Nanobody replacements against a Tox-PL-2 domain

The target was a Tox-PL-2 domain-containing protein from Nostocales: MSTKHHNEIAIKELLIEQGVLGKHIKLDTGSQDPLYGRIYDDSIGELIATTGHHEGISIEIDGQEIVFDNIHSQGILRLVWMQNLYSPLLDAGGRYEIIENEF

The starting nanobody, numbered sequentially along its chain, was: QVQLQESGGGLVQPGGSLTLSCAASGYTYRIFIMGWFRQAPGKENEGVAAIFTNIDFTTYADSVKGRFTISRDNAKDTVYLRMNSLKPEDTAIYYCASIDIDFGSLEDFDYWGQGTQVTVSS

Backbone model:
């Protein structure tokens, strides 16, 4: 492990020390079926995934979670982000599988 | 290839001020965070200040709060570190850093510049 690697993480360590929590969020319908593998974003009225997978970054500051994805690059409250997402899976009574990893 | 170009370092007396700047170019994805860390001889790297490029949030190490201000130029992918009330313990090489991230794949990449020397001599 080199000093370059140690230098890389100094900004991330600062964020953690100052109470900023970052997470990768992976959302999955559990299916790549042509119907249930679809995810829409109702805020733009468009299909955003056909593979059943959608991903984002969340930043939590003082208990408020802001999500960034390729649609909402300026950030959106997590609650609103989840409300905008739609899949036919949900009409069938399914739920998204959500995996979150701190970074 | 991402390039971070730092400037503004130098020699200053205690109590003095300097402003560092860092321009980013050549990024493949979206620069998400820019900031500064520093290294004095024989010491661990210390994060100094960070700013998000797309939300209004800045943060600082406890050792510099109230003395340093990070800011960004909205149009130029450039950040500034205004350092006031400088102390001998602020003497270090200051590095600009960025986190370039692909929101679609969640890959992130950390980059840093060559460093600029700040010397605060009594």
């Amino acid at each position: 492990m080199s000093t370059k690697h140690h230098n890389e993480i100094a900004i991330k360590e600062l964020l953690i020390e100052q109470g900023v929590l970052g997470k990768h969020i992976k959302l999955d319908t559990g299916s790549q079926d042509p119907l249930y593998g679809r995810i829409y974003d109702d805020s733009i009225g468009e299909l955003i995934a056909t593979t059943g997978h959608h991903e984002g970054i969340s930043i939590e500051i003082d208990g408020q979670e802001i999500v960034f994805d390729n649609i909402h690059s300026q950030g959106i409250l997590r609650l609103v982000w989840m409300q905008n997402l739609y899949s036919p899976l949900l009409d069938a009574g399914g739920r998204y599988e959500i995996i979150e990893n701190e970074f | 290839q991402v390039q971070l170009q730092e400037s503004g370092g130098g020699l200053v007396q205690p109590g003095g001020s300097l402003t560092l700047s860092c321009a980013a170019s050549g990024y493949t994805y979206r620069i998400f965070i820019m900031g500064w860390f520093r290294q004095a001889p024989g010491k661990e790297n210390e994060g100094v200040a960070a700013i998000f490029t797309n939300i209004d949030f800045t943060t600082y190490a406890d050792s510099v709060k109230g003395r340093f201000t990070i800011s960004r130029d909205n149009a130029k992918d450039t950040v500034y570190l205004r350092m006031n009330s400088l102390k001998p313990e602020d003497t270090a090489i200051y590095y600009c850093a960025s986190i370039d991230i692909d929101f679609g794949s969640l890959e992130d990449f950390d980059y840093w510049g060559q460093g600029t020397q700040v010397t605060v001599s009594s």

All structures and binding outcomes here were predicted from modeled complexes, not measured.

Trial 1. We began with Ile31→Asp/Asn54→Ser in the binder. Ile31, in CDR1, had no steady contact, while Asn54, in CDR2, touched target Phe68 and hydrogen-bonded to the backbone of target Ser73. The variant ranked far worse than the parent sequence. It had no reliable placement on the target, so neither replacement could be singled out.

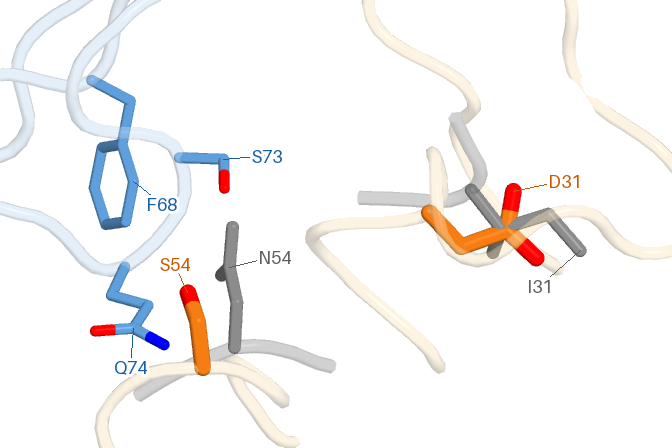
Asn54→Ser and Ile31→Asp with target Phe68, Ser73 and Gln74; old side chains are gray, new ones orange and target residues blue. Only one of the repeated predictions is pictured each time, with dashes for its possible hydrogen bonds; only those that persist from model to model count as bonds in the text.

Trial 2. Next came Phe57→Ile/Leu106→Ile. Phe57, in CDR2, rested on target Val20 and Ile61; Leu106, in CDR3, lay against target His24, Lys26 and Glu55 through Ile57. Predicted affinity was much lower, and the binding geometry became uncertain. Isoleucine kept both positions hydrophobic, but its branch near the backbone may have fitted these surfaces poorly.

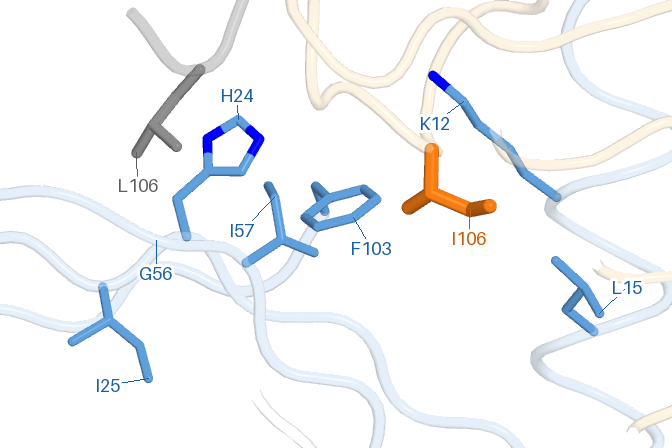
Leu106→Ile, overlaid on the earlier pose, with target His24, Gly56 and Ile57.

Trial 3. In Ile55→Leu/Asp110→Asn, CDR2's Ile55 had touched target Phe68, and CDR3's Asp110 had formed a salt bridge with target Lys12 while sitting near the like-charged Glu8. This pair came out far behind in the prediction. Leu55 still reached Phe68, but Asn110 held no steady contact, making the lost charge the likelier cause.

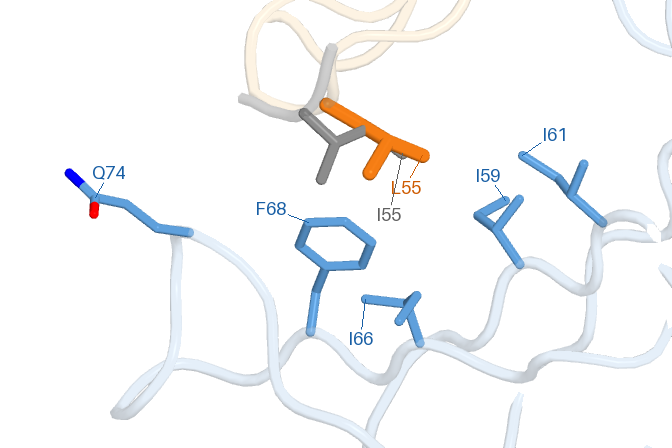
Ile55→Leu with target Ile61, Ile66 and Phe68.

Trial 4. Arg30→Ile/Ala97→Leu replaced a CDR1 arginine hydrogen-bonded to target Ser73 and a CDR3 alanine touching target Ile11. The ranking was essentially unchanged, and the parent sequence stayed. Ile30 only grazed Ser73, and Leu97 kept the Ile11 contact. The arginine's bond seemed dispensable, perhaps because exposed hydrogen bonds compete with water.

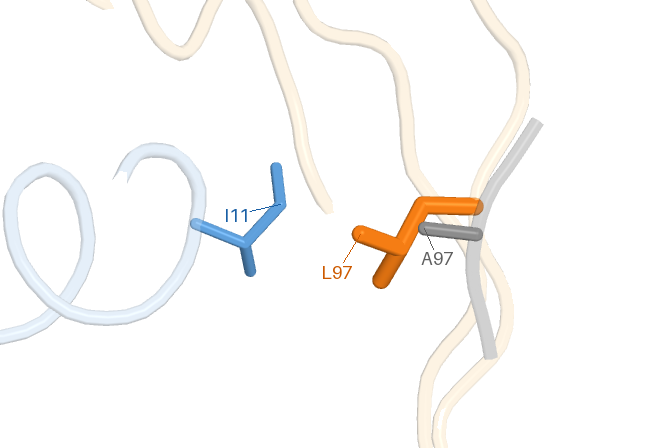
Ala97→Leu with target Ile11.

Trial 5. We then had Phe32→Gly/Gly104→Trp. Phe32, in CDR1, covered target Ile57, Ile59 and Phe68, whereas Gly104, in CDR3, only brushed target Glu55 and Asn70. The variant was expected to be a much weaker binder, with no trustworthy pose. Stripping a ring from the hydrophobic strands could explain that, as could crowding by tryptophan.

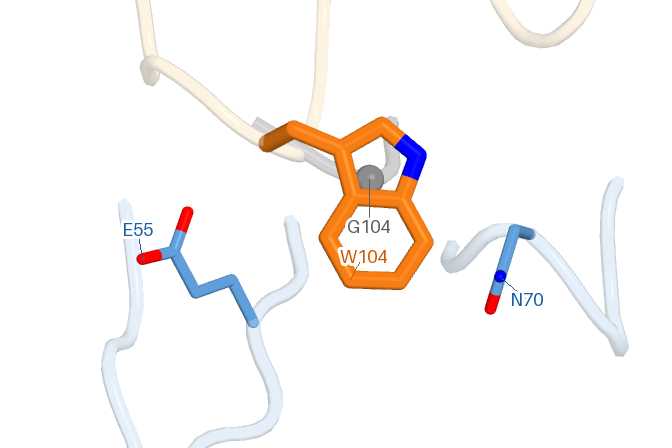
Gly104→Trp with target Glu55 and Asn70.

Trial 6. Ile101→Met/Asp110→His altered two CDR3 residues, the first touching target Ile57 and the second paired with target Lys12. It ranked far worse. Met101 left Ile57 and merely skimmed target Phe68 and Asp69, His110 found no steady partner, and binder Asp108 also lost its salt bridge to Lys12. Both packing and charge pairing had probably suffered.

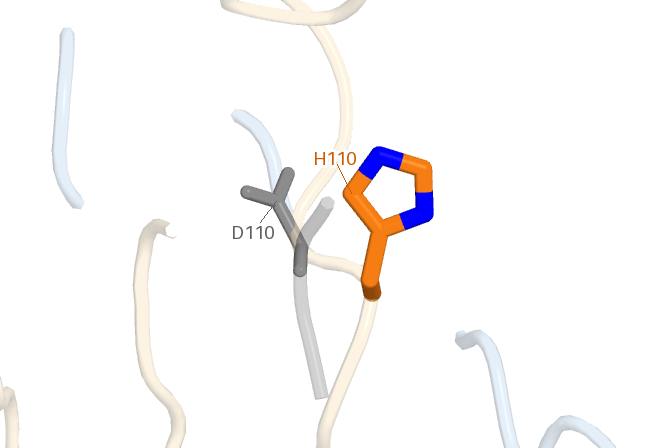
Asp110→His, with the old binder overlaid on the new pose and no target residue near enough to draw.

Trial 7. Ile55→Met/Asp110→Gly revisited the binder's contacts with target Phe68 and Lys12, respectively. Predicted affinity fell sharply, and no dependable pose emerged. Every removal of the acid at 110 had so far accompanied a large loss, suggesting that it mattered, although it was never replaced alone.

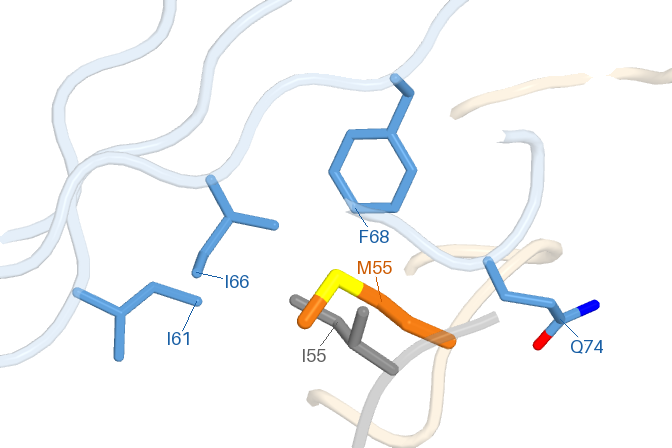
Ile55→Met with target Ile61, Ile66 and Phe68.

Trial 8. Gly104→Asp/Asp108→Glu changed the CDR3 glycine that brushed target Glu55 and Asn70, and the aspartate that bridged to target Lys12. The variant came out ahead in the prediction and became the parent sequence. Asp104 hardly met the target, while Glu108 kept the salt bridge and added packing against the target's Phe103. Its longer reach plausibly helped, though the two replacements were not separated here.

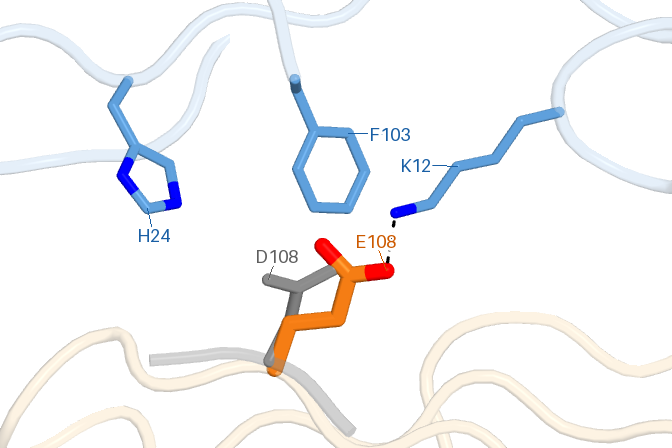
Asp108→Glu with target Lys12, His24 and Phe103.

Trial 9. For Phe52→Tyr/Ser105→Gln, CDR2's Phe52 had sat among target Leu15, Val20 and Ile59, and CDR3's Ser105 had just reached target Glu55. A much weaker binder was expected. Tyr52 lost Leu15, and Gln105 made no lasting contact. A hydroxyl is costly to bury without a hydrogen-bond partner, which may have counted against tyrosine in this nonpolar patch.

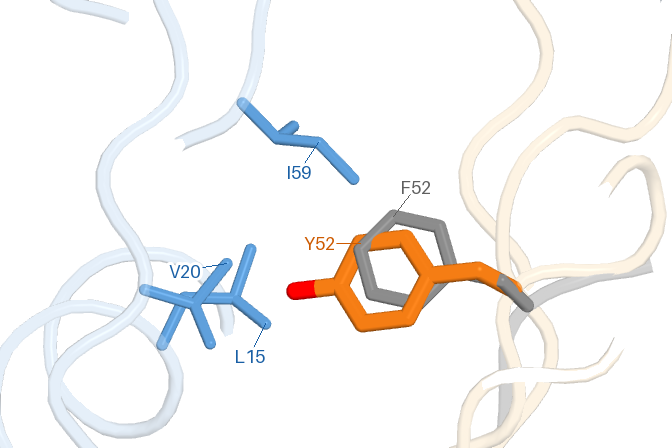
Phe52→Tyr with target Leu15, Val20 and Ile59.

Trial 10. Asn54→Ser/Ile99→Leu followed. Asn54 now touched target Gln74 and bonded to the Ser73 backbone; Ile99, in CDR3, contacted target Ile9, Ile11 and Lys12. This ranked better, and both replacements entered the parent sequence. Ser54 kept Gln74 without the bond. Leu99 exchanged Ile11 for target Phe103, while binder Phe32 also gained that ring and binder Ile33 picked up Ile11. Improved hydrophobic fit was the likely reason, and serine's acceptance here cast suspicion on Asp31 in trial 1.

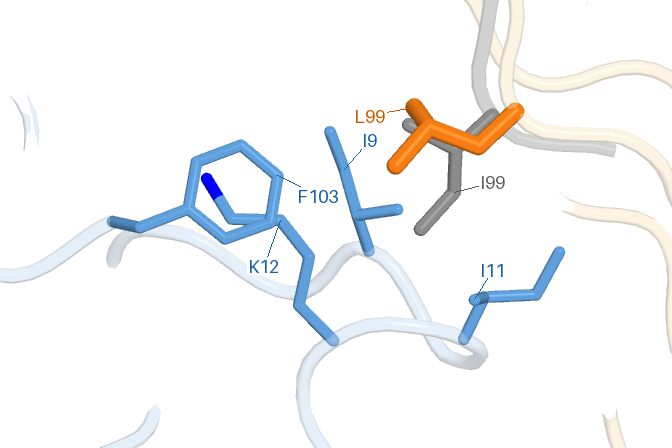
Ile99→Leu with target Ile9, Ile11, Lys12 and Phe103.

Trial 11. Gly35→Tyr/Ala97→Phe enlarged two small binder residues: Gly35, in CDR1, lay at the edge of contact with target Ile11, and Ala97 rested on it. Predicted affinity was far lower. Both rings touched Ile11, and Tyr35 reached target Leu15, but binder Ile33 and Phe37 lost their contacts with that helix. Leucine had been tolerated at 97, so two rings probably overfilled the space.

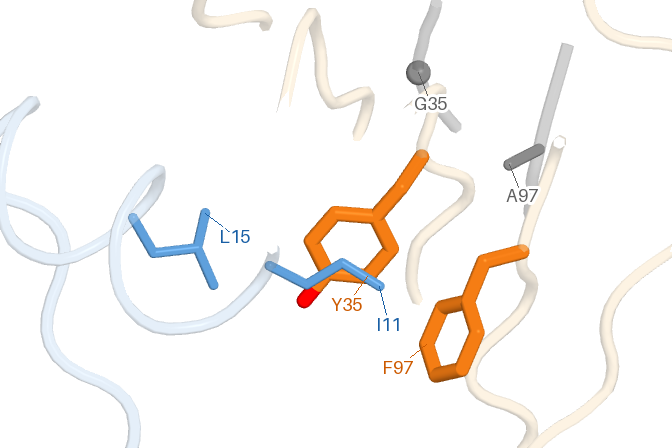
Gly35→Tyr and Ala97→Phe with target Ile11 and Leu15.

Trial 12. Before Phe32→Asn/Ser54→Arg, Phe32 contacted target Ile57, Phe68 and Phe103, and Ser54 contacted target Gln74. The variant fell far behind in the prediction. The binder shifted, with Arg54 lying on Phe68 and Asn32 holding nothing steadily. A small polar amide was presumably a poor substitute for a ring on this hydrophobic surface.

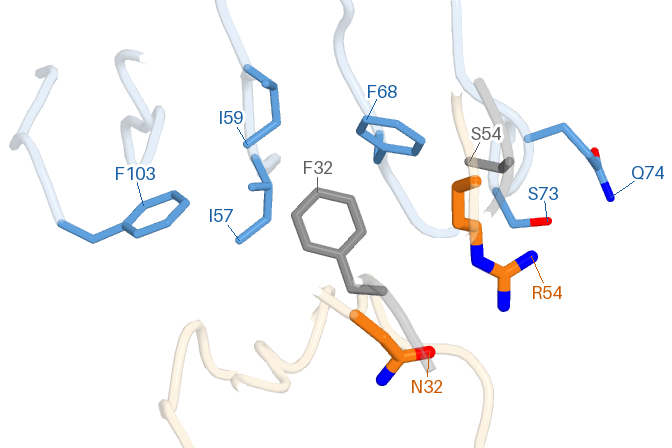
Ser54→Arg and Phe32→Asn with target Ile57, Phe68, Gln74 and Phe103.

Trial 13. Phe52→Tyr/Ile101→Val changed the ring resting on target Leu15 and Ile59, and the isoleucine on target Ile57. It ranked much worse. The pose moved, and although Val101 retained Ile57, Tyr52 again lost Leu15. Seeing that loss with two different companion replacements strengthened the inference against the hydroxyl.

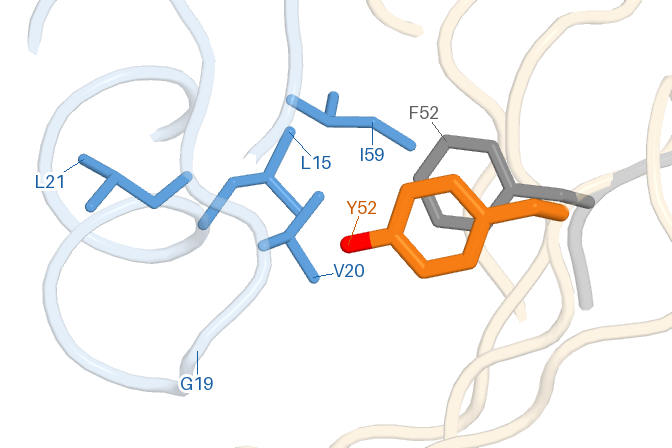
Phe52→Tyr with target Leu15, Val20 and Ile59.

Trial 14. In Arg30→Gly/Glu108→Asp, Arg30 had bonded to target Ser73, while Glu108 had bridged to target Lys12 and hydrogen-bonded to target His24. The result was expected to be a far weaker binder. Gly30 made no steady contact. Asp108 kept Lys12 but lost His24 and sat near target Glu8, where like charges could repel. With trial 8, this pointed toward the longer acid, though glycine might also have loosened CDR1.

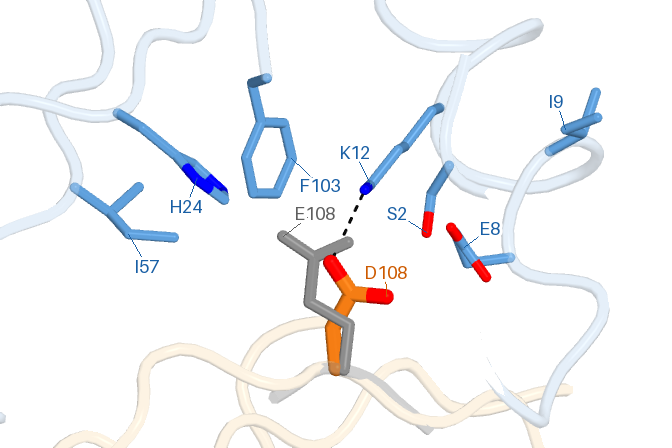
Glu108→Asp with target Glu8, Lys12 and His24.

Trial 15. Phe32→Val/Asp110→Arg replaced the ring on target Ile57, Phe68 and Phe103, and an aspartate that by now only grazed target Ile9. Predicted affinity dropped steeply. In a shifted pose, Val32 kept Ile57 and Phe68 but missed Phe103, and Arg110 had no steady partner. Valine was probably too short, and a positive charge may have been unwelcome near target Lys12.

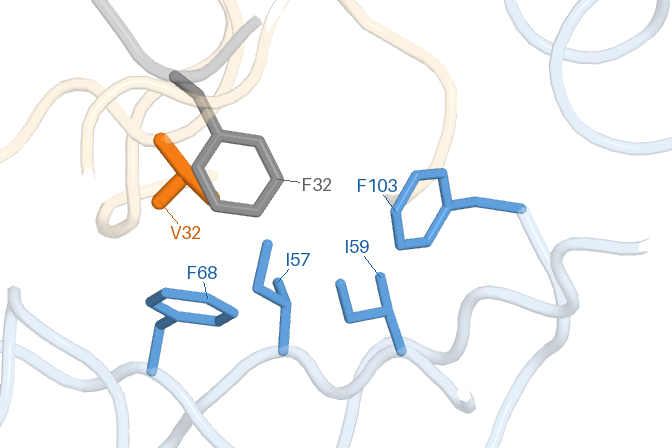
Phe32→Val with target Ile57, Phe68 and Phe103.

Trial 16. Next was Met34→Gln/Leu99→Ile. Met34, in CDR1, scarcely reached target Ile11; Leu99 touched target Ile9, Lys12 and Phe103. The pair ranked worse, though less severely than the earlier losses. Ile99 retained only Lys12, and Gln34 had no steady contact. That supported leucine at 99, although a polar residue at the usually buried position 34 could have disturbed the fold.

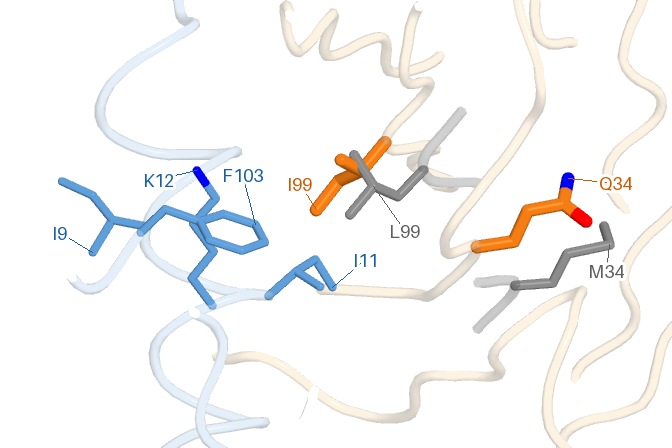
Leu99→Ile and Met34→Gln with target Ile9, Ile11, Lys12 and Phe103.

Trial 17. Phe57→Thr/Phe103→Thr exchanged two binder rings, one in CDR2 on target Val20 and Ile61, the other in CDR3 on target Phe68, Asp69, Asn70 and Ser73. This came out far behind in the prediction. Thr57 kept only Ile61, and Thr103 made just glancing contact with Asp69 and Asn70. Threonine apparently covered too little surface at one or both sites.

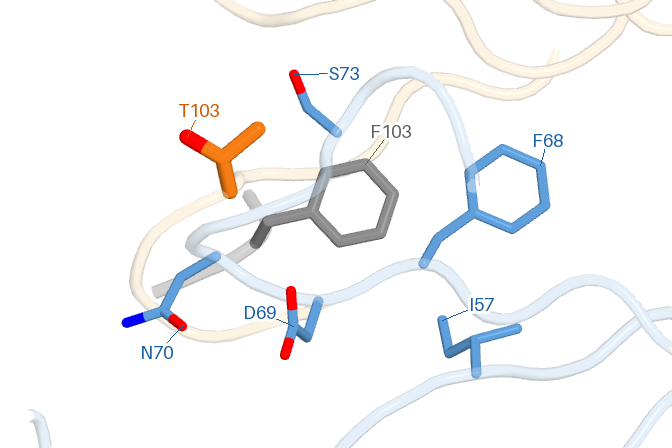
Binder Phe103→Thr with target Phe68, Asp69, Asn70 and Ser73.

Trial 18. Arg30→Asp/Ile33→Val altered the CDR1 residues contacting target Ser73 and Ile11, respectively. Predicted affinity was about the same, so the parent sequence was retained. Val33 still met Ile11, and Asp30 only brushed Ser73. Tolerance of a reversed charge again suggested that Arg30 contributed little.

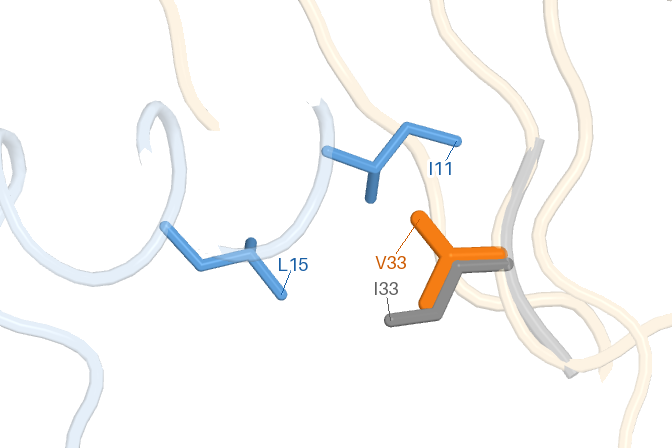
Ile33→Val with target Ile11 and Leu15.

Trial 19. Leu106→Tyr/Asp110→Glu changed the leucine lying along target Glu55, Gly56 and Ile57, and the aspartate grazing target Ile9. The variant was expected to be a stronger binder and became the parent sequence. Tyr106 kept those strand contacts, added target His24 and hydrogen-bonded to the Glu55 backbone. Glu110 touched target Ile9 and Ala10 and bonded to the backbone of Ala10 and Ile11. An acid suits the exposed amides at the start of a helix, so either replacement could have supplied the gain.

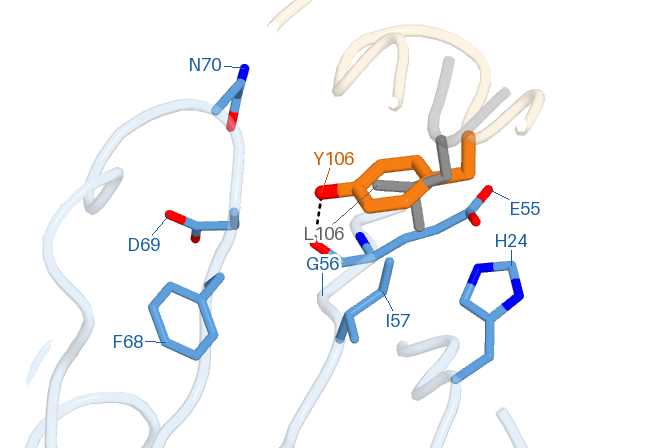
Leu106→Tyr with target His24, Glu55, Gly56 and Ile57.

The best design carried Asn54→Ser/Ile99→Leu/Gly104→Asp/Leu106→Tyr/Asp108→Glu/Asp110→Glu. It ranked far better than the starting nanobody, with a confidently modeled interface.

Its sequence was: QVQLQESGGGLVQPGGSLTLSCAASGYTYRIFIMGWFRQAPGKENEGVAAIFTSIDFTTYADSVKGRFTISRDNAKDTVYLRMNSLKPEDTAIYYCASLDIDFDSYEEFEYWGQGTQVTVSS

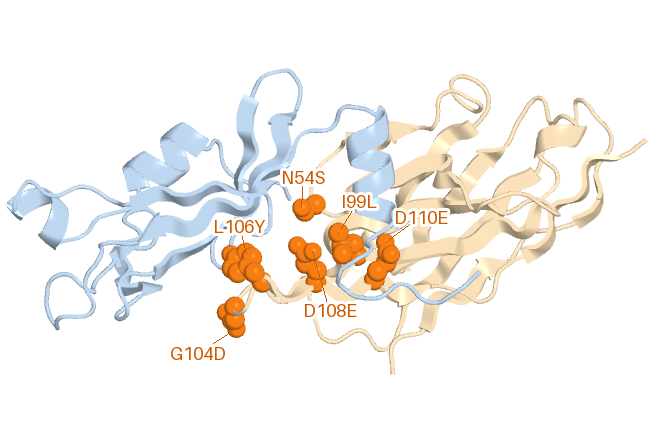
The final complex, with the target pale blue, the binder pale orange and side chains differing from the start as orange spheres.

So what did this target want? With replacements always paired, the lessons remained inferences. The predictions favored phenylalanines at binder positions 32, 52, 57 and 103, covering the hydrophobic surface around target Leu15, Val20, Ile57, Ile59, Ile61 and Phe68, supported by isoleucines at 55 and 101. They favored leucine at 99 against target Ile9 and Lys12, and tyrosine at 106, which offered both packing and a hydrogen bond along the target's strand. Glutamate was preferred at 108, pairing with target Lys12, and at 110, meeting the start of the target's helix.

Binder position 30 tolerated isoleucine and aspartate, and 33 tolerated valine. The predictions argued against shrinking the phenylalanines, adding a hydroxyl at 52, putting rings at both 35 and 97, or giving up the acid at 110.